# Designing a minibinder against the repressor Rex

The target is the redox-sensing transcriptional repressor Rex from a Pirellulales bacterium.

Target sequence: MSPDSGKPKSGRDIKTLINDIENFLGYNDVSDAIVVGVGHLGEAFMRYKGFSEFGLNVLAGFDLDETKIGKKVDGKEIFSMDKMSNLISRLKVNIAILTVPSDAANAVSKLLVSSGIKAIWNFATIHLDVPEDIVVENVNLASSLAVLSHKLNKKILKENK

Starting binder: SLSNEELRRRIEELYIASKEGMARFEDLLEEAYERGDDERMDEVLDAFFEFAAEMKEKERELEREVNQ

A model of the two together, with the target as the first chain:
């Protein structure tokens, strides 16, 4: 029995969302990633079958919460953030899925950059202050729409001179 | 091509739609999580990525119109 094309459709939707990340890192059909912040959303991402069907392989989770460290979600371990730099380097992980609360997002993003991460898929609601060579894909459009609105206002001022 | 007033309106409409959709996603995700319903969780995430992709495509279209 063949279900409808919803799963190939999910892959197209994910590809649309991470196009800049995929282009930066896409040498193979499979890209390794980590989840940073294992709250309800992070746990859902560690289980989500849509990622593996897309070819995005979630290797592990990272958290500061001692009650979560050492536990597994879908067979993938949750590590202490203290181990992030070593694991990113040893496993040559380029992509981090950032699901920490927004008030922690900038601090964690800086740790990710110093650990060698090249691309951040940002699910927090704030702009990340990272070097220009780091690819950031923001799910929340508020920041980009604010920039776009500002650009439009400047265009209007030029046209009215 | 859209007038500048139409572009401003569409940017605001997209912001509101994105904000409302994110809020609904958070509610659905929490509900599925509390029930321990992994199949429902996957359905919620599938729907979210479809929504997010649509919002991103609309934002890119508006960006092209503004840059024209």
């Amino acid at each position: 029995m063949s279900p409808d094309s919803g799963k190939p459709k999910s892959g197209r939707d994910i590809k649309t969302l991470i196009n800049d990340i995929e282009n930066f890192l896409g040498y193979n059909d499979v890209s390794d990633a980590i989840v940073v912040g294992v709250g309800h959303l992070g746990e859902a991402f560690m289980r989500y079958k849509g990622f593996s069907e897309f070819g995005l392989n979630v290797l592990a989770g990272f958290d500061l919460d001692e009650t979560k460290i050492g536990k597994k979600v879908d067979g993938k371990e949750i590590f202490s953030m203290d181990k992030m730099s070593n694991l990113i380097s040893r496993l040559k992980v380029n992509i981090a899925i950032l699901t920490v609360p927004s008030d922690a997002a900038n601090a964690v993003s800086k740790l990710l950059v110093s650990s060698g991460i090249k691309a951040i898929w940002n699910f927090a609601t704030i702009h990340l202050d990272v070097p220009e060579d780091i690819v950031v894909e923001n799910v929340n459009l508020a920041s980009s729409l604010a920039v776009l609105s500002h650009k439009l206002n400047k265009k209007i001022l030029k046209e009215n001179k | 091509s859209l007038s500048n007033e139409e572009l401003r309106r569409r940017i605001e409409e997209l912001y509101i739609a994105s904000k409302e959709g994110m809020a609904r996603f958070e509610d659905l995700l929490e509900e599925a999580y509390e029930r321990g319903d992994d199949e429902r969780m996957d359905e919620v995430l599938d729907a979210f990525f479809e929504f997010a992709a649509e919002m991103k495509e609309k934002e890119r279209e508006l960006e092209r119109e503004v840059n024209q």

Every structure and binding outcome here is a computer prediction rather than a measurement.

## Along the binder's two helices

Does L14M, in the binder's first helix, reduce binding to the target? No, predicted binding holds. Methionine rests against target L145 just as leucine does, so either hydrophobic side chain seems to serve. The starting design remains the incumbent, the best so far.

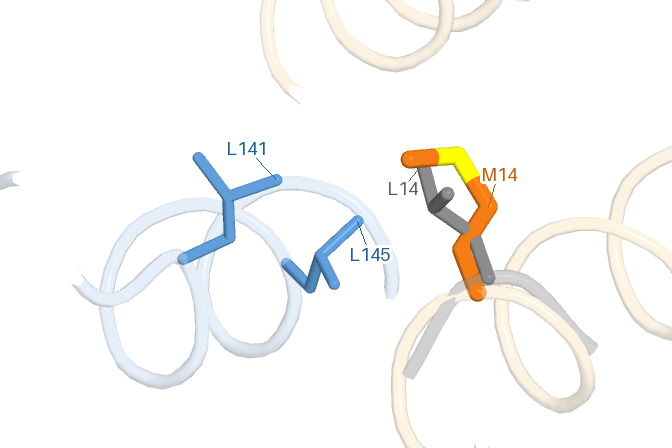
Binder L14M beside target L141 and L145, with the old side chain gray, the new one orange and target residues blue. Each close-up shows one of several predicted models, with close polar atoms joined by dashes; the text follows the consensus of the predictions, so the two can differ.

What does L14I/S18A/L45E/E50P do to the interaction? It is predicted to loosen it greatly, leaving no reliable placement for the binder. In the incumbent, L45 of the second helix lies against target A44, F45 and Y48, and E50 pairs with target K9. A charge on that hydrophobic patch and a proline within a helix are both plausible causes, but they arrive together with replacements beside target L145 and L141.

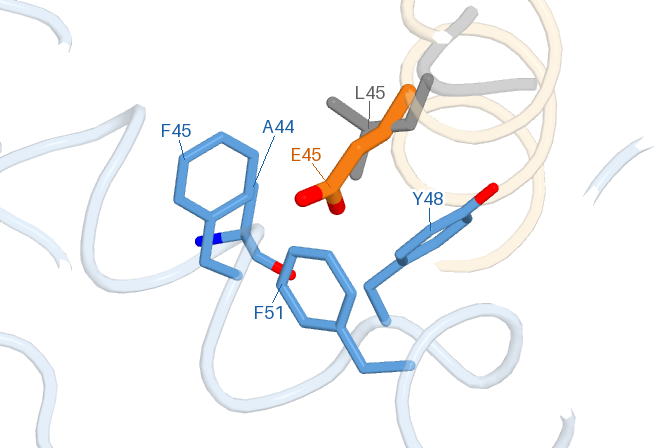
L45E near target A44, F45, Y48 and F51, with the variant superimposed on the earlier pose.

What happens to binding with E30D/F48Y/A52P/K56L? Predicted binding gets much weaker. D30 keeps the hydrogen bond to target H40, but the second helix rearranges its contacts: position 48 moves from target V139 to F45 and F123, and position 52 from L17 to V139. Leucine at 56 cannot keep the salt bridge to target E137. That loss, or distortion by the proline, may be responsible.

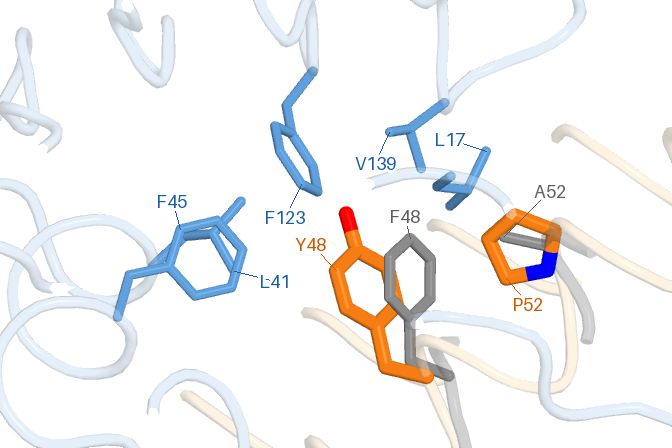
F48Y and A52P among target L17, L41, F45, F123 and V139.

Does L7F/R8E/Y15D/F25Y, all in the first helix, reduce binding? No, it is expected to hold, and the incumbent stays. F7 still meets target L152, and position 8 remains peripheral. D15 keeps target L145 but gives up A142, while Y25 loses target L41. These lost contacts appear dispensable in this combination.

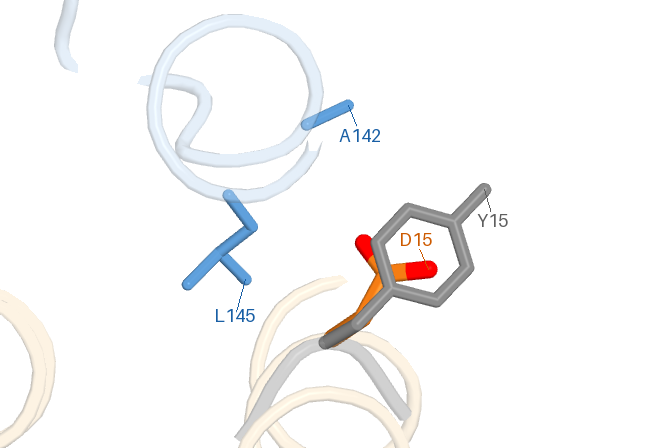
Y15D next to target A142 and L145.

What does M22F/M41N/D42V/R60A do to the interaction? The modelled interaction loosens sharply. F22 settles against target V139 and N140, where methionine only grazed V139. However, N41 loses target A44, V42 scarcely reaches target Y48, and A60 cannot hydrogen-bond to the backbone of target T16. Losses along the second helix may outweigh the added packing.

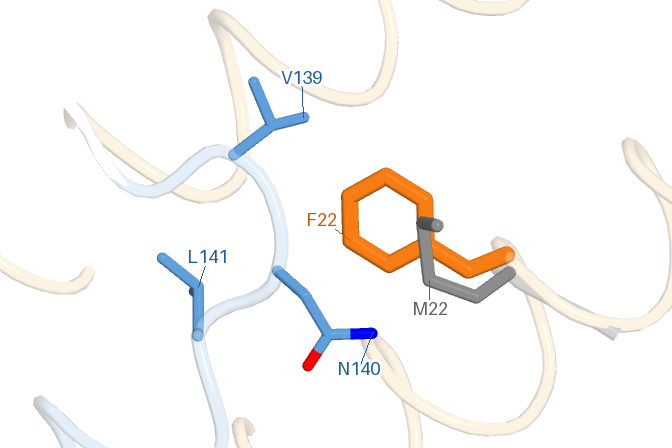
M22F by target V139, N140 and L141, with the old binder superimposed on the new pose.

## The middle of the second helix

What happens to binding if we go with E57N? The prediction is roughly unchanged, so the replacement is not kept. The shorter asparagine only brushes target T16, against which glutamate packs, suggesting that this contact contributes little.

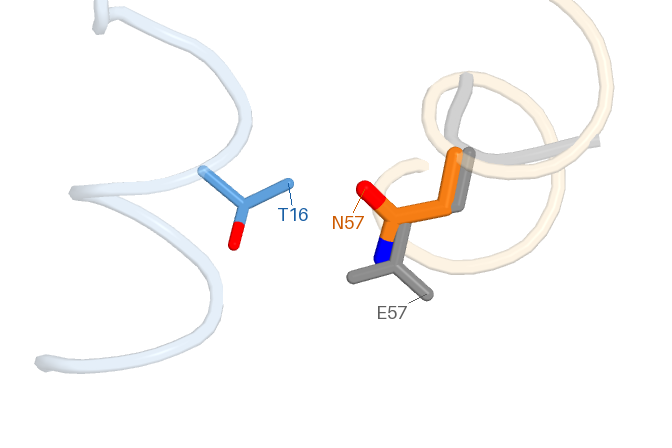
E57N beside target T16.

Does R8H/L45I/F49N/E65D reduce binding? Yes, predicted binding falls steeply. The incumbent's F49 fills a hydrophobic pocket of target I14, L17, F45, Y48, F51, W121 and F123, which small, polar asparagine hardly touches. I45 keeps leucine's partners, D65 stays peripheral, and H8 adds contacts with target L152 and N153. The vacated pocket is therefore the likeliest cause, though it is not tested alone.

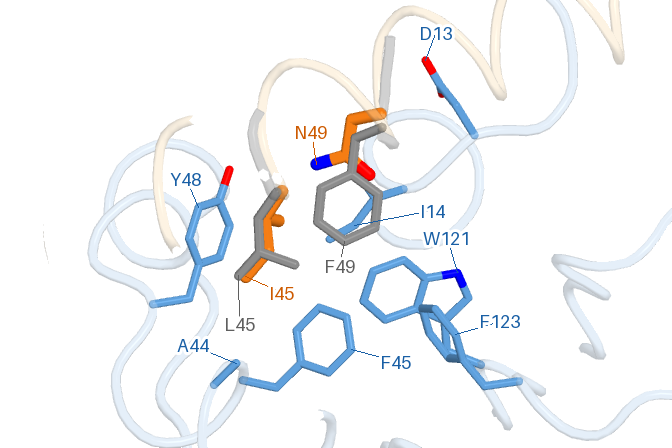
F49N and L45I with target D13, I14, A44, F45, Y48, W121 and F123.

What does L45I/F49L/M55F/K56R do to the interaction? It loosens it in the prediction. L49 reaches only target I14, Y48 and W121. F55 gains packing on target L141 and L145, and R56 trades the salt bridge with target E137 for contacts at N138, L141 and S144. Leucine probably underfills the pocket, although I45, shared with the previous variant, cannot be cleared of blame.

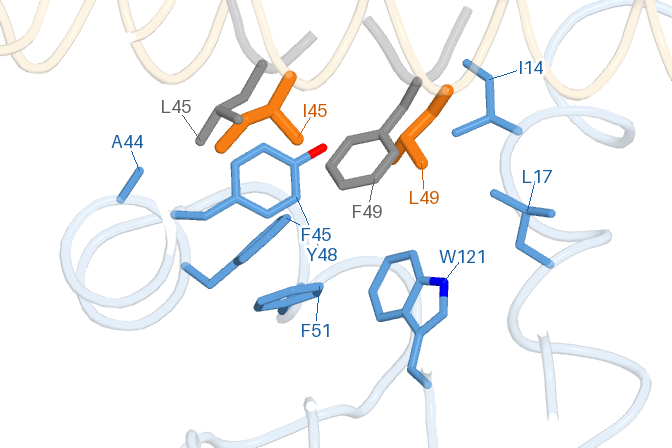
F49L and L45I with target I14, L17, A44, F45, Y48, F51 and W121.

What happens to binding with L7A/D42E/F48Y/E57M? Very little in the model, and the incumbent stands. A7 and M57 retain target L152 and T16, respectively. The longer E42 keeps target Y48 and adds a hydrogen bond to the backbone of target K49, while binder Y48 shifts from target V139 to F123. Since F48Y is tolerated here, it seems an unlikely sole cause of the earlier drop.

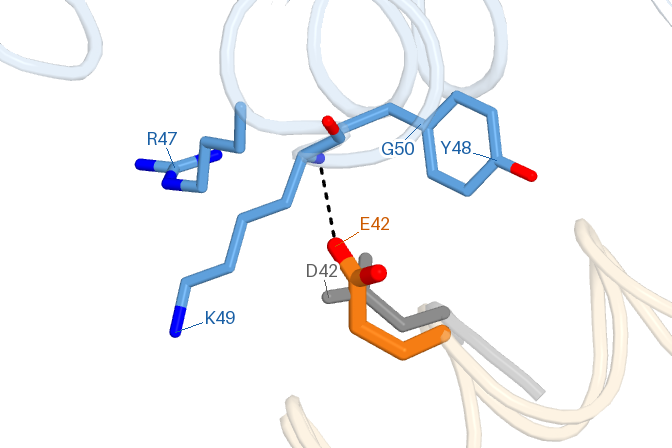
D42E near target R47, Y48, K49 and G50.

## From the end of the second helix to its core

Does L62K reduce binding? Yes, drastically in the prediction, with no dependable bound arrangement. Binder L62 only skims target L148, so its target contacts do not explain this. It may instead help hold the binder's helices together, a job poorly suited to a charged side chain.

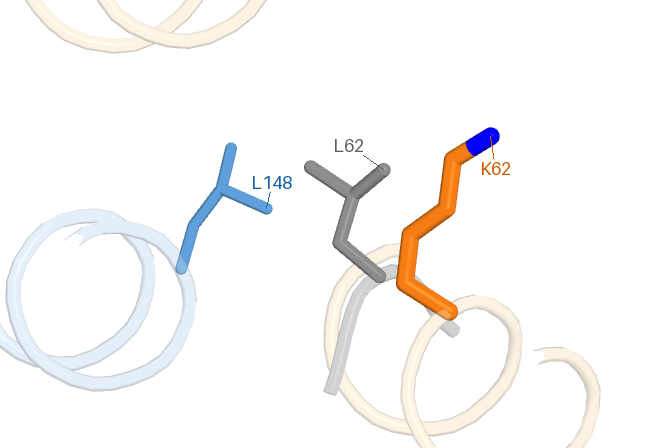
L62K beside target L148.

What does A53I/E57K/L62N/E63D do to the interaction? It is expected to loosen it severely, and again the binder cannot be placed reliably. In the incumbent, A53 sits against target D13 and T16, E57 against T16, and E63 against L148. Isoleucine might crowd the first site, and another polar residue at 62 fits the suspected need for a hydrophobic one. The variant cannot separate these effects.

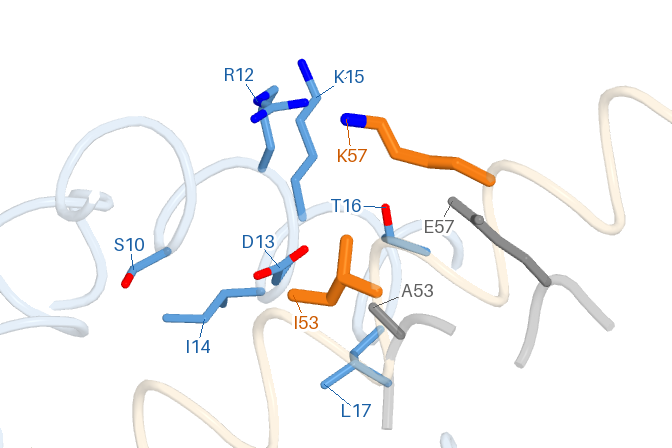
A53I and E57K near target D13, T16 and their neighbors, with the variant superimposed on the earlier pose.

What happens to binding if we go with L45F? Computed binding gets far weaker. Phenylalanine meets the same target A44, F45 and Y48 as leucine, but binder F49 loses target F123 and binder E57 loses target T16. New contacts form elsewhere, so the bulkier ring may shift the helix into a poorer fit.

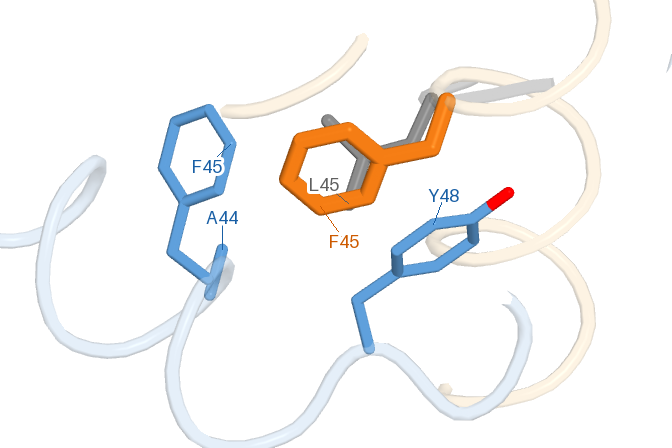
L45F against target A44, F45 and Y48.

Does R60K reduce binding? No, modelled binding holds, and the incumbent is retained. Lysine gives up arginine's hydrogen bond to the backbone of target T16 and just reaches N19. Binder K56 takes over the bond to T16, which may compensate.

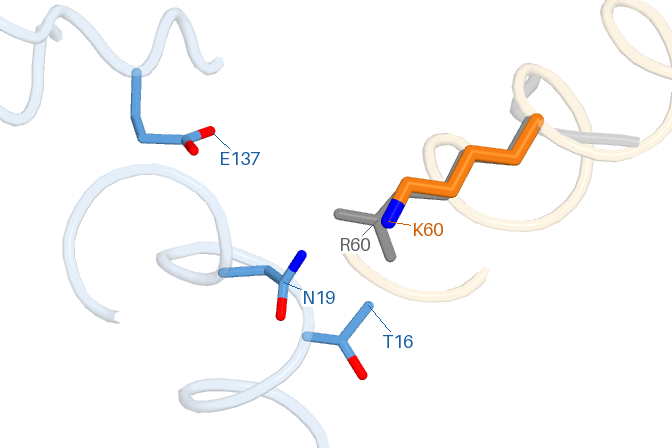
R60K with target T16, N19 and E137.

## Around target V139, L141 and H40

What does E59Q do to the interaction? Nothing notable is predicted, so it is not adopted. Glutamine keeps the second helix's contact with target L145, adds L141 and hydrogen-bonds to S144. Extra contacts do not guarantee a better design.

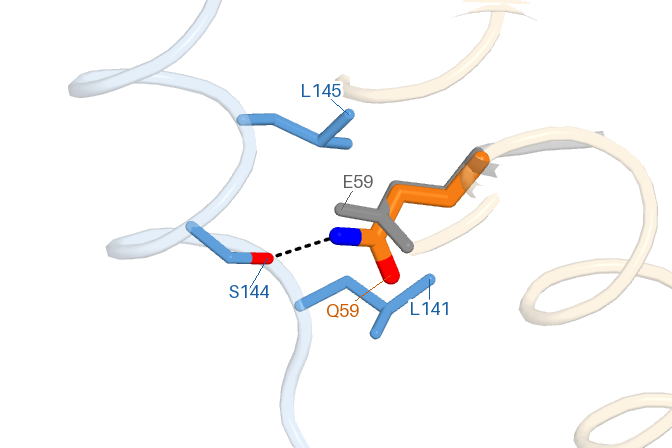
E59Q beside target L141, S144 and L145.

What happens to binding with A52V? It stays about level in the model, leaving the incumbent in place. Valine keeps target L17 and adds V139, but binder E50 loses its salt bridge to target K9 and binder A53 loses target T16. Gains and losses may cancel.

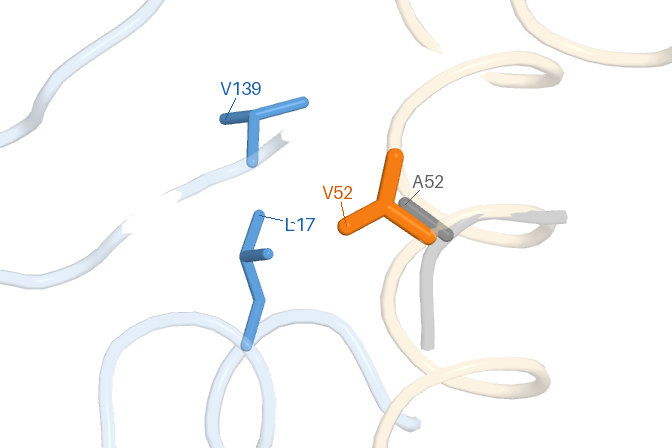
A52V between target L17 and V139.

Does M22W reduce binding? No, it increases predicted binding, and this variant becomes the incumbent. Where methionine in the first helix grazed target V139, tryptophan packs against both V139 and N140, and binder F48 gains target F123. The broad ring probably covers underused surface. Phenylalanine made similar contacts, which suggests that its variant suffered from the accompanying replacements.

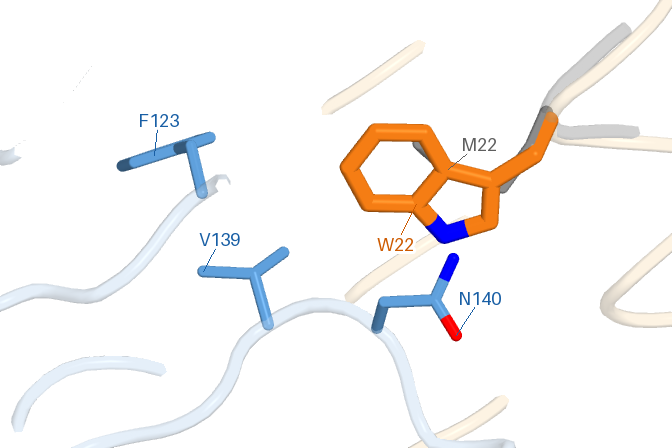
M22W near target F123, V139 and N140.

What does Y15F/S18N/M41E/E59Y do to the interaction? It is predicted to tighten it, giving a new incumbent that also carries W22. Serine at 18 hardly reached target L141, whereas N18 hydrogen-bonds to its backbone and to N140. E41 keeps target A44 and adds a salt bridge to R47. Y59 extends glutamate's packing on target L141 and L145 to S144 and L148, while F15 keeps L145 but drops A142. Better polar pairing and wider coverage may both help, but no replacement can be credited alone.

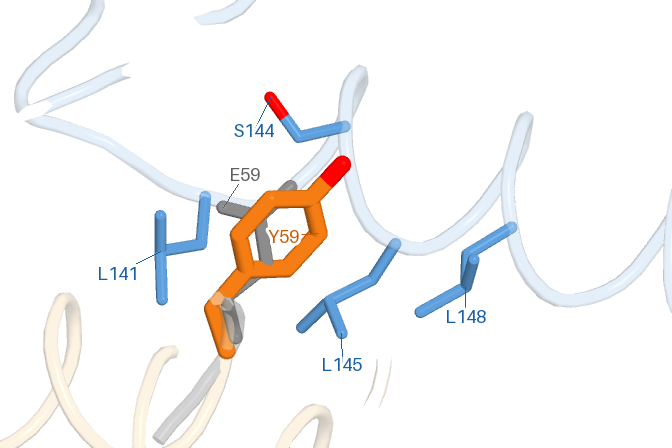
E59Y against target L141, S144, L145 and L148.

What happens to binding if we go with E30S? Predicted binding is roughly unchanged, and the incumbent stays. Serine in the first helix loses glutamate's hydrogen bond to target H40, while binder F49 regains target L17 and binder R60 pairs with target D20. The hydrogen bond appears nonessential.

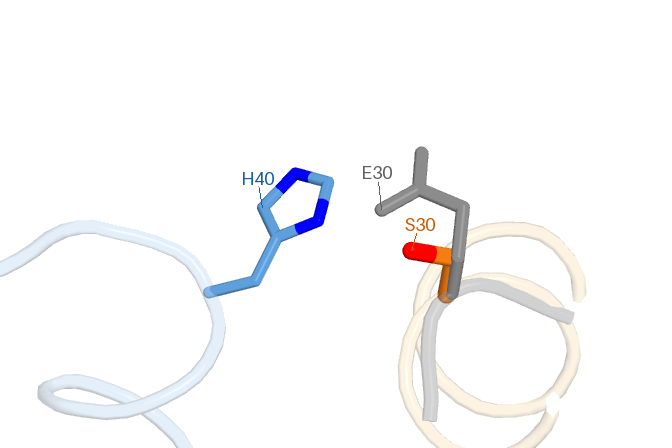
E30S beside target H40.

## What Rex wants from a binder

The best design carries Y15F/S18N/M22W/M41E/E59Y. It is predicted to bind better than the start, with a confidently modelled interface.

Final binder: SLSNEELRRRIEELFIANKEGWARFEDLLEEAYERGDDEREDEVLDAFFEFAAEMKEKYRELEREVNQ

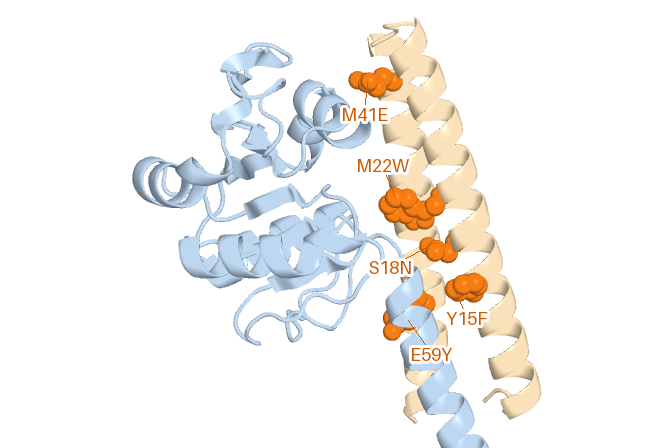
The final complex, with the target pale blue, the binder pale orange and side chains that differ from the start as orange spheres.

The predictions favor a hydrophobic center: binder F49 in the pocket around target I14, F51, W121 and F123, leucine at 45 against target A44, F45 and Y48, and tryptophan at 22 over target V139 and N140. The best-supported gain is W22, because it appears alone. As a group, F15, N18, E41 and Y59 are also favored, supplying hydrogen bonds at target N140 and L141, a negative charge for target R47, and aromatic cover for the helix bearing target L145.

Binder positions 7, 14, 30 and 57 tolerate some change. The predictions argue against a bulky ring at 45 and a lysine in place of L62. Less directly, they also disfavor a charge at 45, a smaller or polar side chain at 49, and prolines within the second helix.